Interviewer: Our subject is the surface a nanobody covers on small ribosomal subunit protein bS18. The target sequence is: MARERDSKGKGKGKGKAKSKGVKKKYCKLCLEKVMFVDYKDEKRLGRFVTDRGKIVPRRVSGTCSMHQKQLTTAIKRARVLALLPFTSDFYR

The starting nanobody is: EVQLVESGGGVVQPGGSLRLSCVASRIDDDYSLMAWYRQTPGNQRDWLATIYNEDDIDYADSVKGRFTVSRDNAKNTVYLQMNSLRPEDTALYYCRDKLDDYWGQGTLVTVSS

Computed backbone of the complex, before any changes:
């Protein structure tokens, strides 16, 4: 009868049962068996950078903490290197 | 294993509306970064919008206000509602699962009087 009842629970249960139908994101890089994220792998890195150039956060991608740290390091390194190769064409 | 199928394209008059659909055939219905792009012959694909989750959608300036993205998780479907269509919107429209780097085959939208 209380169809209008809002859930007042915080949604935090002690029993985080994995078989409870929780829609869990899986780390894509773990599924692909990636051991190390290579900053030269532009295609892989581009999957984790938005079209506005921001790094995709773990809450969105489901990336595990290990791979997220590797992604962040690799993306930041790739950004620096792209700037460095661009310096030779500004002569006018 | 993951396949994306766009549909809903067709011929429409200027000022008209169309709703495109992108159905994902995943076994595991986790979140993904779904995005829409379009391409005209001889040009690179243009980004249109990305849905990060139901409350977080980013639109390109060129379509903001005319195009709206929505998602139906029960159907594994992302929609692109296109309003106030112009001849310049004529293109092949693609959806993409960005995290898995899959593209659909595209659905053609023609805006012509």
């Amino acid at each position: 009868m209380a169809r209008e009842r809002d859930s007042k629970g915080k949604g935090k249960g002690k029993g985080k049962a994995k078989s409870k139908g929780v829609k869990k994101k899986y780390c894509k890089l773990c599924l692909e068996k990636v051991m190390f994220v290579d900053y030269k792998d532009e295609k892989r890195l581009g999957r984790f950078v938005t079209d506005r150039g921001k790094i995709v956060p773990r809450r969105v991608s489901g990336t595990c903490s290990m791979h997220q740290k590797q992604l962040t390091t690799a993306i930041k390194r790739a950004r620096v290197l792209a700037l460095l190769p661009f310096t030779s064409d500004f002569y006018r | 294993e993951v396949q994306l199928v766009e549909s809903g394209g067709g011929v429409v008059q200027p000022g008209g509306s169309l709703r495109l659909s992108c159905v994902a055939s995943r076994i595991d219905d986790d979140y993904s970064l779904m995005a829409w792009y379009r391409q005209t012959p001889g040009n690179q694909r243009d980004w249109l919008a990305t849905i990060y989750n139901e409350d977080d959608i980013d639109y390109a300036d060129s379509v903001k206000g005319r195009f709206t993205v929505s998602r139906d998780n029960a159907k594994n479907t992302v929609y692109l509602q296109m309003n106030s269509l112009r001849p310049e919107d004529t293109a092949l429209y693609y959806c993409r699962d960005k995290l898995d780097d899959y593209w659909g085959q595209g659905t053609l939208v023609t805006v012509s009087s």

What is that surface like?

Designer: It is a stretch of loops and helices, rich in lysine and arginine. Target F48, V56 and V60 offer nonpolar surface, alongside T50, acidic D51 and basic R47, R52 and K54. Numbering runs sequentially along each chain, with no antibody scheme. All structures and outcomes here are predicted, not measured.

Interviewer: The first step is Y52I+K98Y, in CDR2 and CDR3. How does it fare?

Designer: It ranks higher and becomes the current lead. Binder I52 keeps the contact with target T50 and trades V60 for K54. Binder Y98 lies against target R47 and T50 as the lysine did, but loses a hydrogen bond to V49's backbone and replaces the salt bridge to D51 with a hydrogen bond. Elsewhere, binder D56 gains a salt bridge to target K54, while binder D58 loses one to R52. Neither change can take the credit alone.

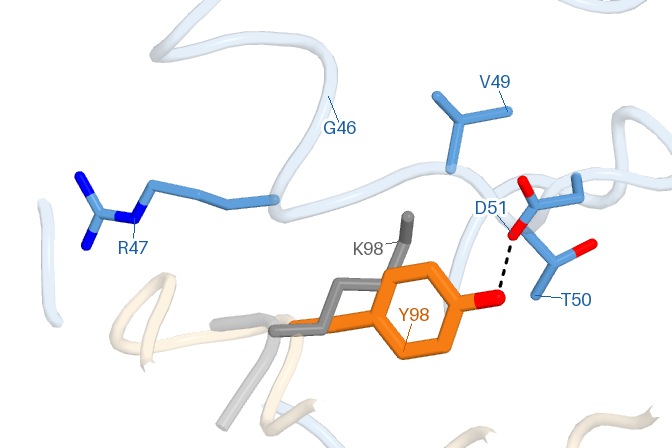
K98Y near target R47, T50 and D51, with the old side chain gray, the new one orange and target residues blue. Only one of the repeated predictions is pictured each time, with dashes for its possible hydrogen bonds; the text follows the consensus of the predictions, so the two can differ.

Interviewer: What about T50D+N53F, both in the binder's CDR2?

Designer: That ranks far lower. Binder T50 only grazes target T50 and D51, and binder N53 grazes R59. The variant has no reliable placement. An aspartate near target D51 might be repelled, but the phenylalanine could also be responsible.

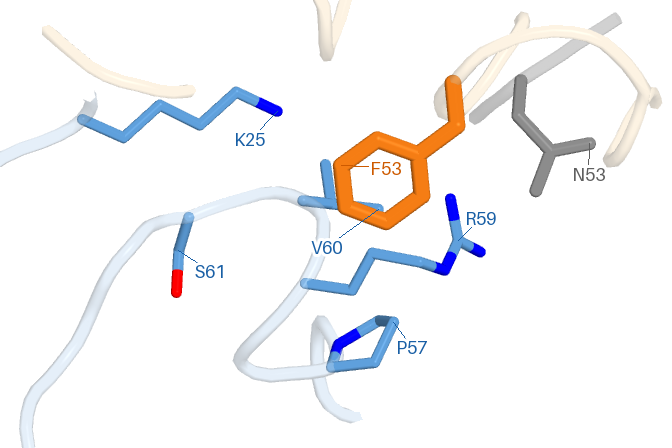
N53F, overlaid on the earlier design's pose, near target K25, R59 and V60.

Interviewer: And L33E+D100Y, in CDR1 and CDR3?

Designer: The modelled interaction gets much weaker, with no trustworthy arrangement. In the current lead, binder L33 rests on target V56 and binder D100 pairs with K28. Putting a charge against valine is plausibly costly, though the removal of that salt bridge confounds the comparison.

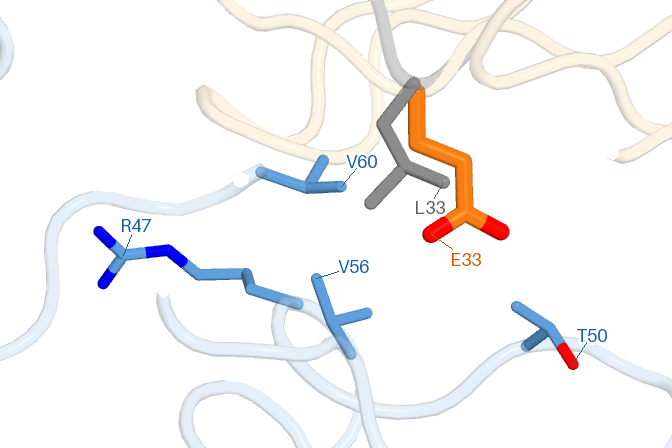
L33E, overlaid on the earlier design's pose, near target T50, V56 and V60.

Interviewer: How does L33W+D56E do?

Designer: It ranks far lower, and its position on the target is uncertain. Tryptophan may be too bulky where leucine meets target V56, or the longer glutamate may disturb the salt bridge to target K54.

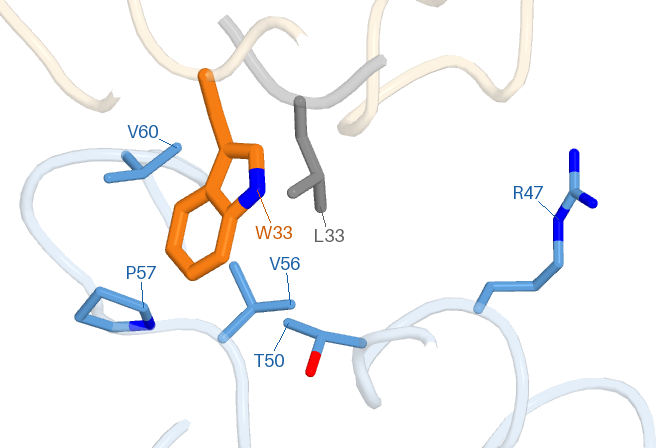
L33W beside target T50, V56 and P57.

Interviewer: What happens with L33F alone?

Designer: The modelled interaction gets stronger, making this the current lead. Leucine packs only against target V56, whereas phenylalanine also reaches F48 and T50. A flat, nonpolar ring seems to cover this patch more fully. Binder D58 also regains its salt bridge to target R52, although binder R26 comes near the like-charged target K28.

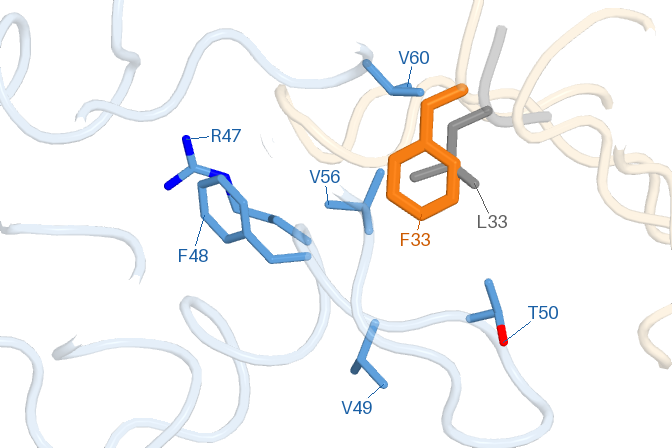
L33F among target F48, T50 and V56.

Interviewer: I52Y restores the starting residue. What follows?

Designer: A far lower rank. Binder I52 now sits against target T50, K54 and V60, and with tyrosine no dependable complex emerges. The starting design accommodates tyrosine, so context presumably matters: perhaps its ring is crowded now that binder F33 and Y98 are present.

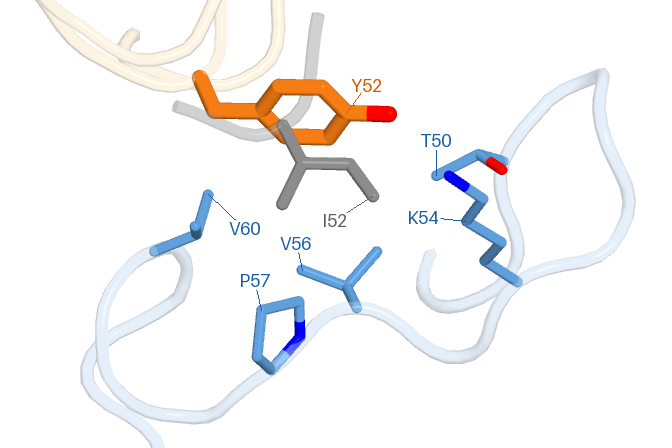
I52Y beside target T50, K54 and V60.

Interviewer: And F33M, back in CDR1?

Designer: The rank is about level, so F33 stays. Methionine keeps target T50 and V56 and exchanges F48 for V49, while binder I52 slips off target T50 and K54. A flexible nonpolar chain of similar size apparently serves too, so a ring seems optional.

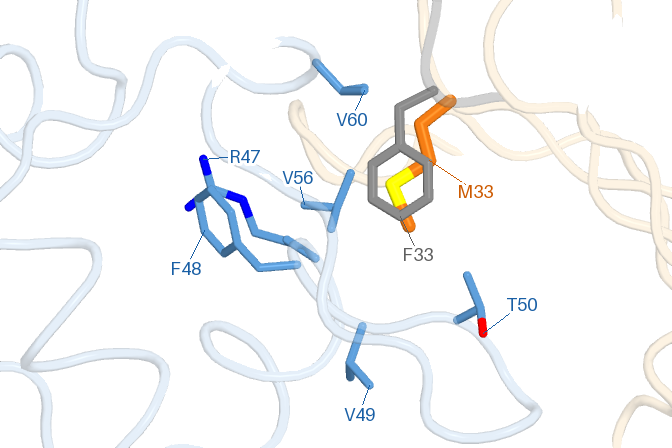
F33M among target F48, V49, T50 and V56.

Interviewer: Where does S32G+I52N land?

Designer: Far below the current lead, without a credible docking. Binder S32 only brushes target K25 and V60, while I52 packs against that valine, T50 and K54. Polar asparagine may suit that spot poorly, and glycine may loosen CDR1; this step cannot separate them.

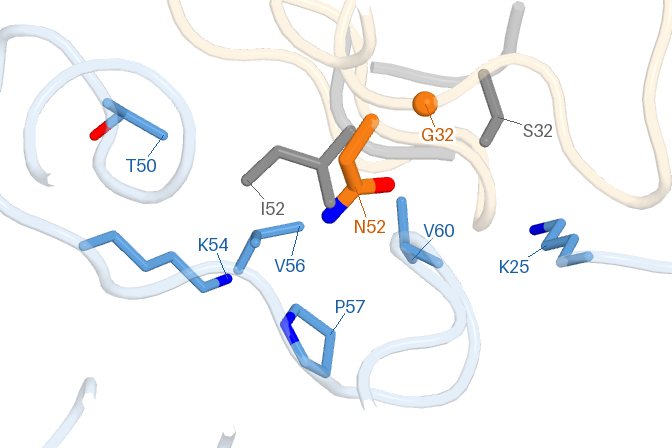
I52N and S32G, overlaid on the earlier design's pose, near target K25, K54 and V60.

Interviewer: D29Y+D100N replaces aspartates in CDR1 and CDR3. What is the result?

Designer: It ranks higher, and both changes carry forward. Each aspartate gives up a salt bridge to target K28. Binder Y29 just skims target K23, and N100 skims K28 and R47. The backbone hydrogen bond to target K23 passes from binder D29 to D28, binder S32 gains a hydrogen bond to target K25, and binder R26 no longer sits close to K28. The new side chains' own contacts don't explain the gain; CDR1 may simply settle better.

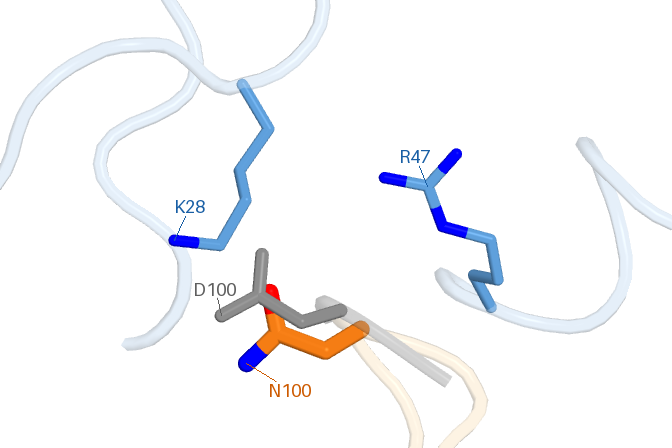
D100N beside target K28 and R47.

Interviewer: What does Y98R do in CDR3?

Designer: It weakens the modelled interaction. Arginine forms a salt bridge with target D51 and hydrogen bonds to the backbone of G46 and V49, but gives up tyrosine's packing against R47 and T50. Binder F33 shifts from target F48 to V49, and CDR1 loses bonds to target K23 and K25. The new polar contacts apparently fail to repay those losses.

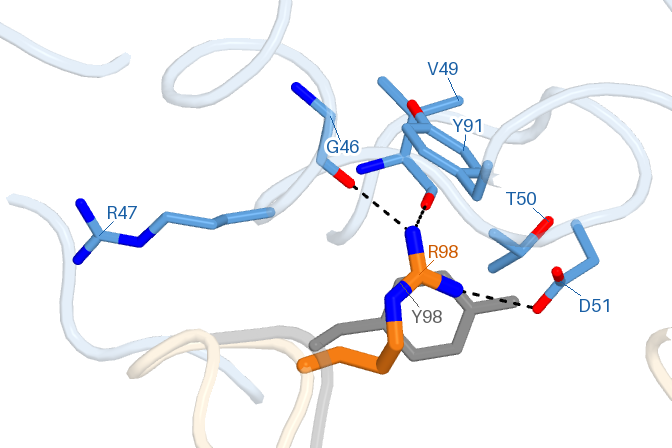
Y98R near target G46, V49 and D51.

Interviewer: And S32G by itself?

Designer: It ranks far lower. The serine's hydrogen bond to target K25 disappears, leaving glycine in faint contact with V60. Binder D28 and R96 also lose hydrogen bonds to target K23 and G46. Serine probably helps hold CDR1's shape, and its removal may have contributed to the earlier result with I52N.

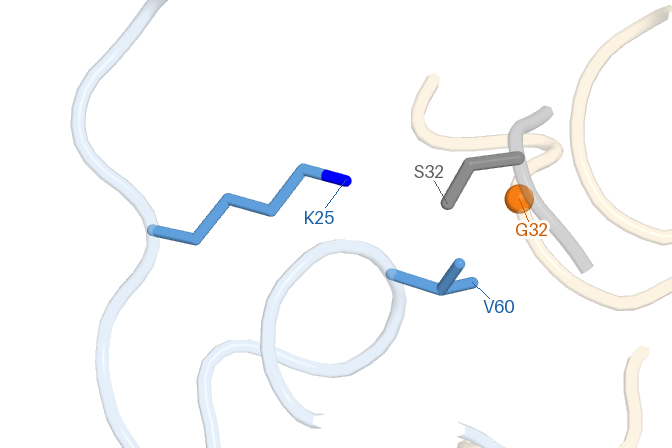
S32G beside target K25 and V60.

Interviewer: How about Y98G?

Designer: The modelled interaction becomes much weaker, and the binder cannot be placed with confidence. Glycine has no side chain to cover target R47 and T50 or bond to D51, which suggests this position is an anchor.

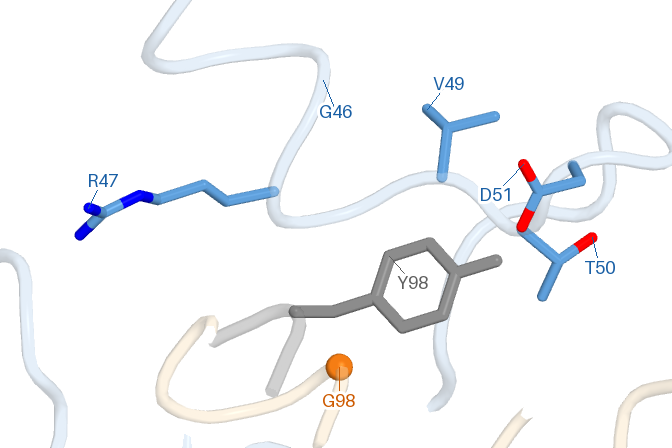
Y98G near target R47, T50 and D51.

Interviewer: What comes of N53Y+Y98K?

Designer: The pair ranks lower. Binder N53 hardly meets target V60, whereas Y53 packs against it and K25 and hydrogen bonds to R59's backbone. Binder K98 behaves like the arginine, bonding to target G46, V49 and D51 while losing the ring's packing, and binder F33 again leaves F48. That resemblance points toward the lysine, without isolating it.

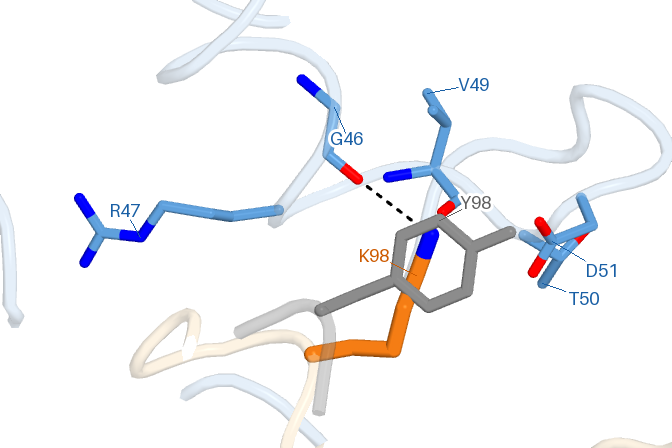
Y98K near target G46, V49 and D51.

Interviewer: And F33G?

Designer: Its rank falls steeply, with no convincing bound arrangement. Removing the ring presumably leaves a gap over target F48, T50 and V56, a patch that leucine and methionine at least partly fill.

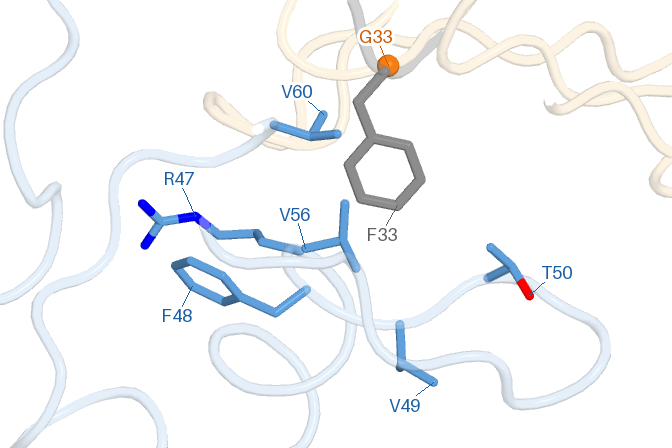
F33G, overlaid on the earlier design's pose, near target F48, T50 and V56.

Interviewer: I52L swaps one isomer for another. How does it compare?

Designer: It ranks lower. Leucine keeps target K54 but contacts V56 in place of V60. Binder Y98 loses its packing against target T50, and hydrogen bonds to target K23 and G46 go too. With size and greasiness so similar, the branching of the side chain is the likely difference.

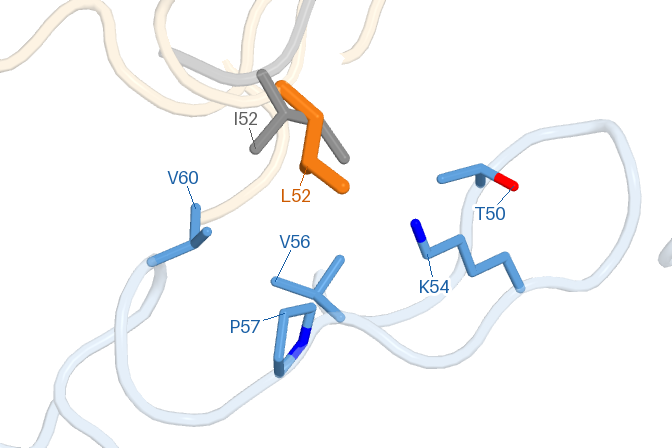
I52L beside target K54, V56 and V60.

Interviewer: What about D101Q, in CDR3?

Designer: The modelled interaction is much weaker. Binder D101 lies against target R47, and the glutamine variant yields no reliable pose. Losing a negative charge beside this basic helix may matter, as may the added length, but that contact hardly explains so large a drop.

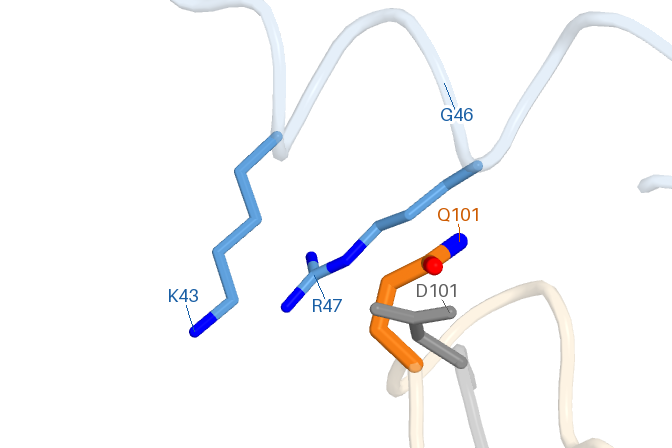
D101Q near target K43, G46 and R47.

Interviewer: And D30S+D58E, in CDR1 and CDR2?

Designer: That ranks far lower. Binder D30's salt bridge to target K25 goes, and serine makes no lasting contact. Binder E58 trades the salt bridge with target R52 for one with K54, packs against T50 and R52, and hydrogen bonds to T50. Meanwhile, binder D28 and S32 lose their hydrogen bonds to target K23 and K25. CDR1's loosened hold may outweigh the additions, though either change could be responsible.

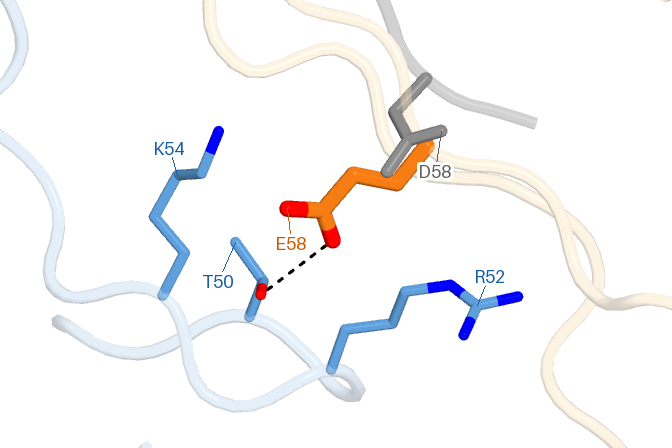
D58E beside target T50, R52 and K54.

Interviewer: Which design comes out best overall?

Designer: The one carrying D29Y+L33F+Y52I+K98Y+D100N. It ranks far higher than the start, and its interface is confidently predicted. Its sequence is: EVQLVESGGGVVQPGGSLRLSCVASRIDYDYSFMAWYRQTPGNQRDWLATIINEDDIDYADSVKGRFTVSRDNAKNTVYLQMNSLRPEDTALYYCRDYLNDYWGQGTLVTVSS

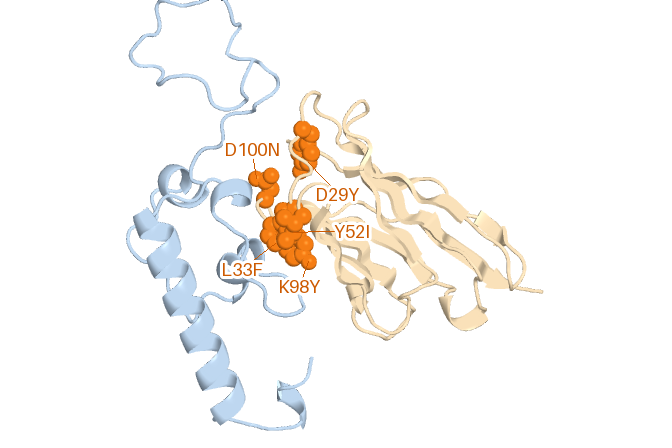
The whole final complex, with the target pale blue, the binder pale orange and side chains that differ from the start as orange spheres.

Interviewer: So what does this target want from a binder?

Designer: The predictions favor a closely fitted center. That means phenylalanine or methionine at binder position 33, over target T50 and V56; isoleucine at 52, against target K54 and V60; and tyrosine at 98, covering target R47 and T50 while hydrogen bonding to D51. Binder Y37, W47 and L99 also contact the target, though no step tests them.

Around that center, they favor small polar and acidic side chains facing basic ones: binder D30 and S32 at target K25, D56 at K54, D58 at R52, and D101 at R47. Of these, only S32 and D101 are tested alone. Salt bridges to target K28 appear dispensable.

They disfavor glycine at binder 32, 33 or 98, a positive charge replacing Y98, glutamine at 101, and leucine or tyrosine at 52 in this setting. Glutamate and tryptophan at 33 look risky too, though each appears only alongside another change. Extra polar contacts do not reliably improve predicted binding when they displace existing ones.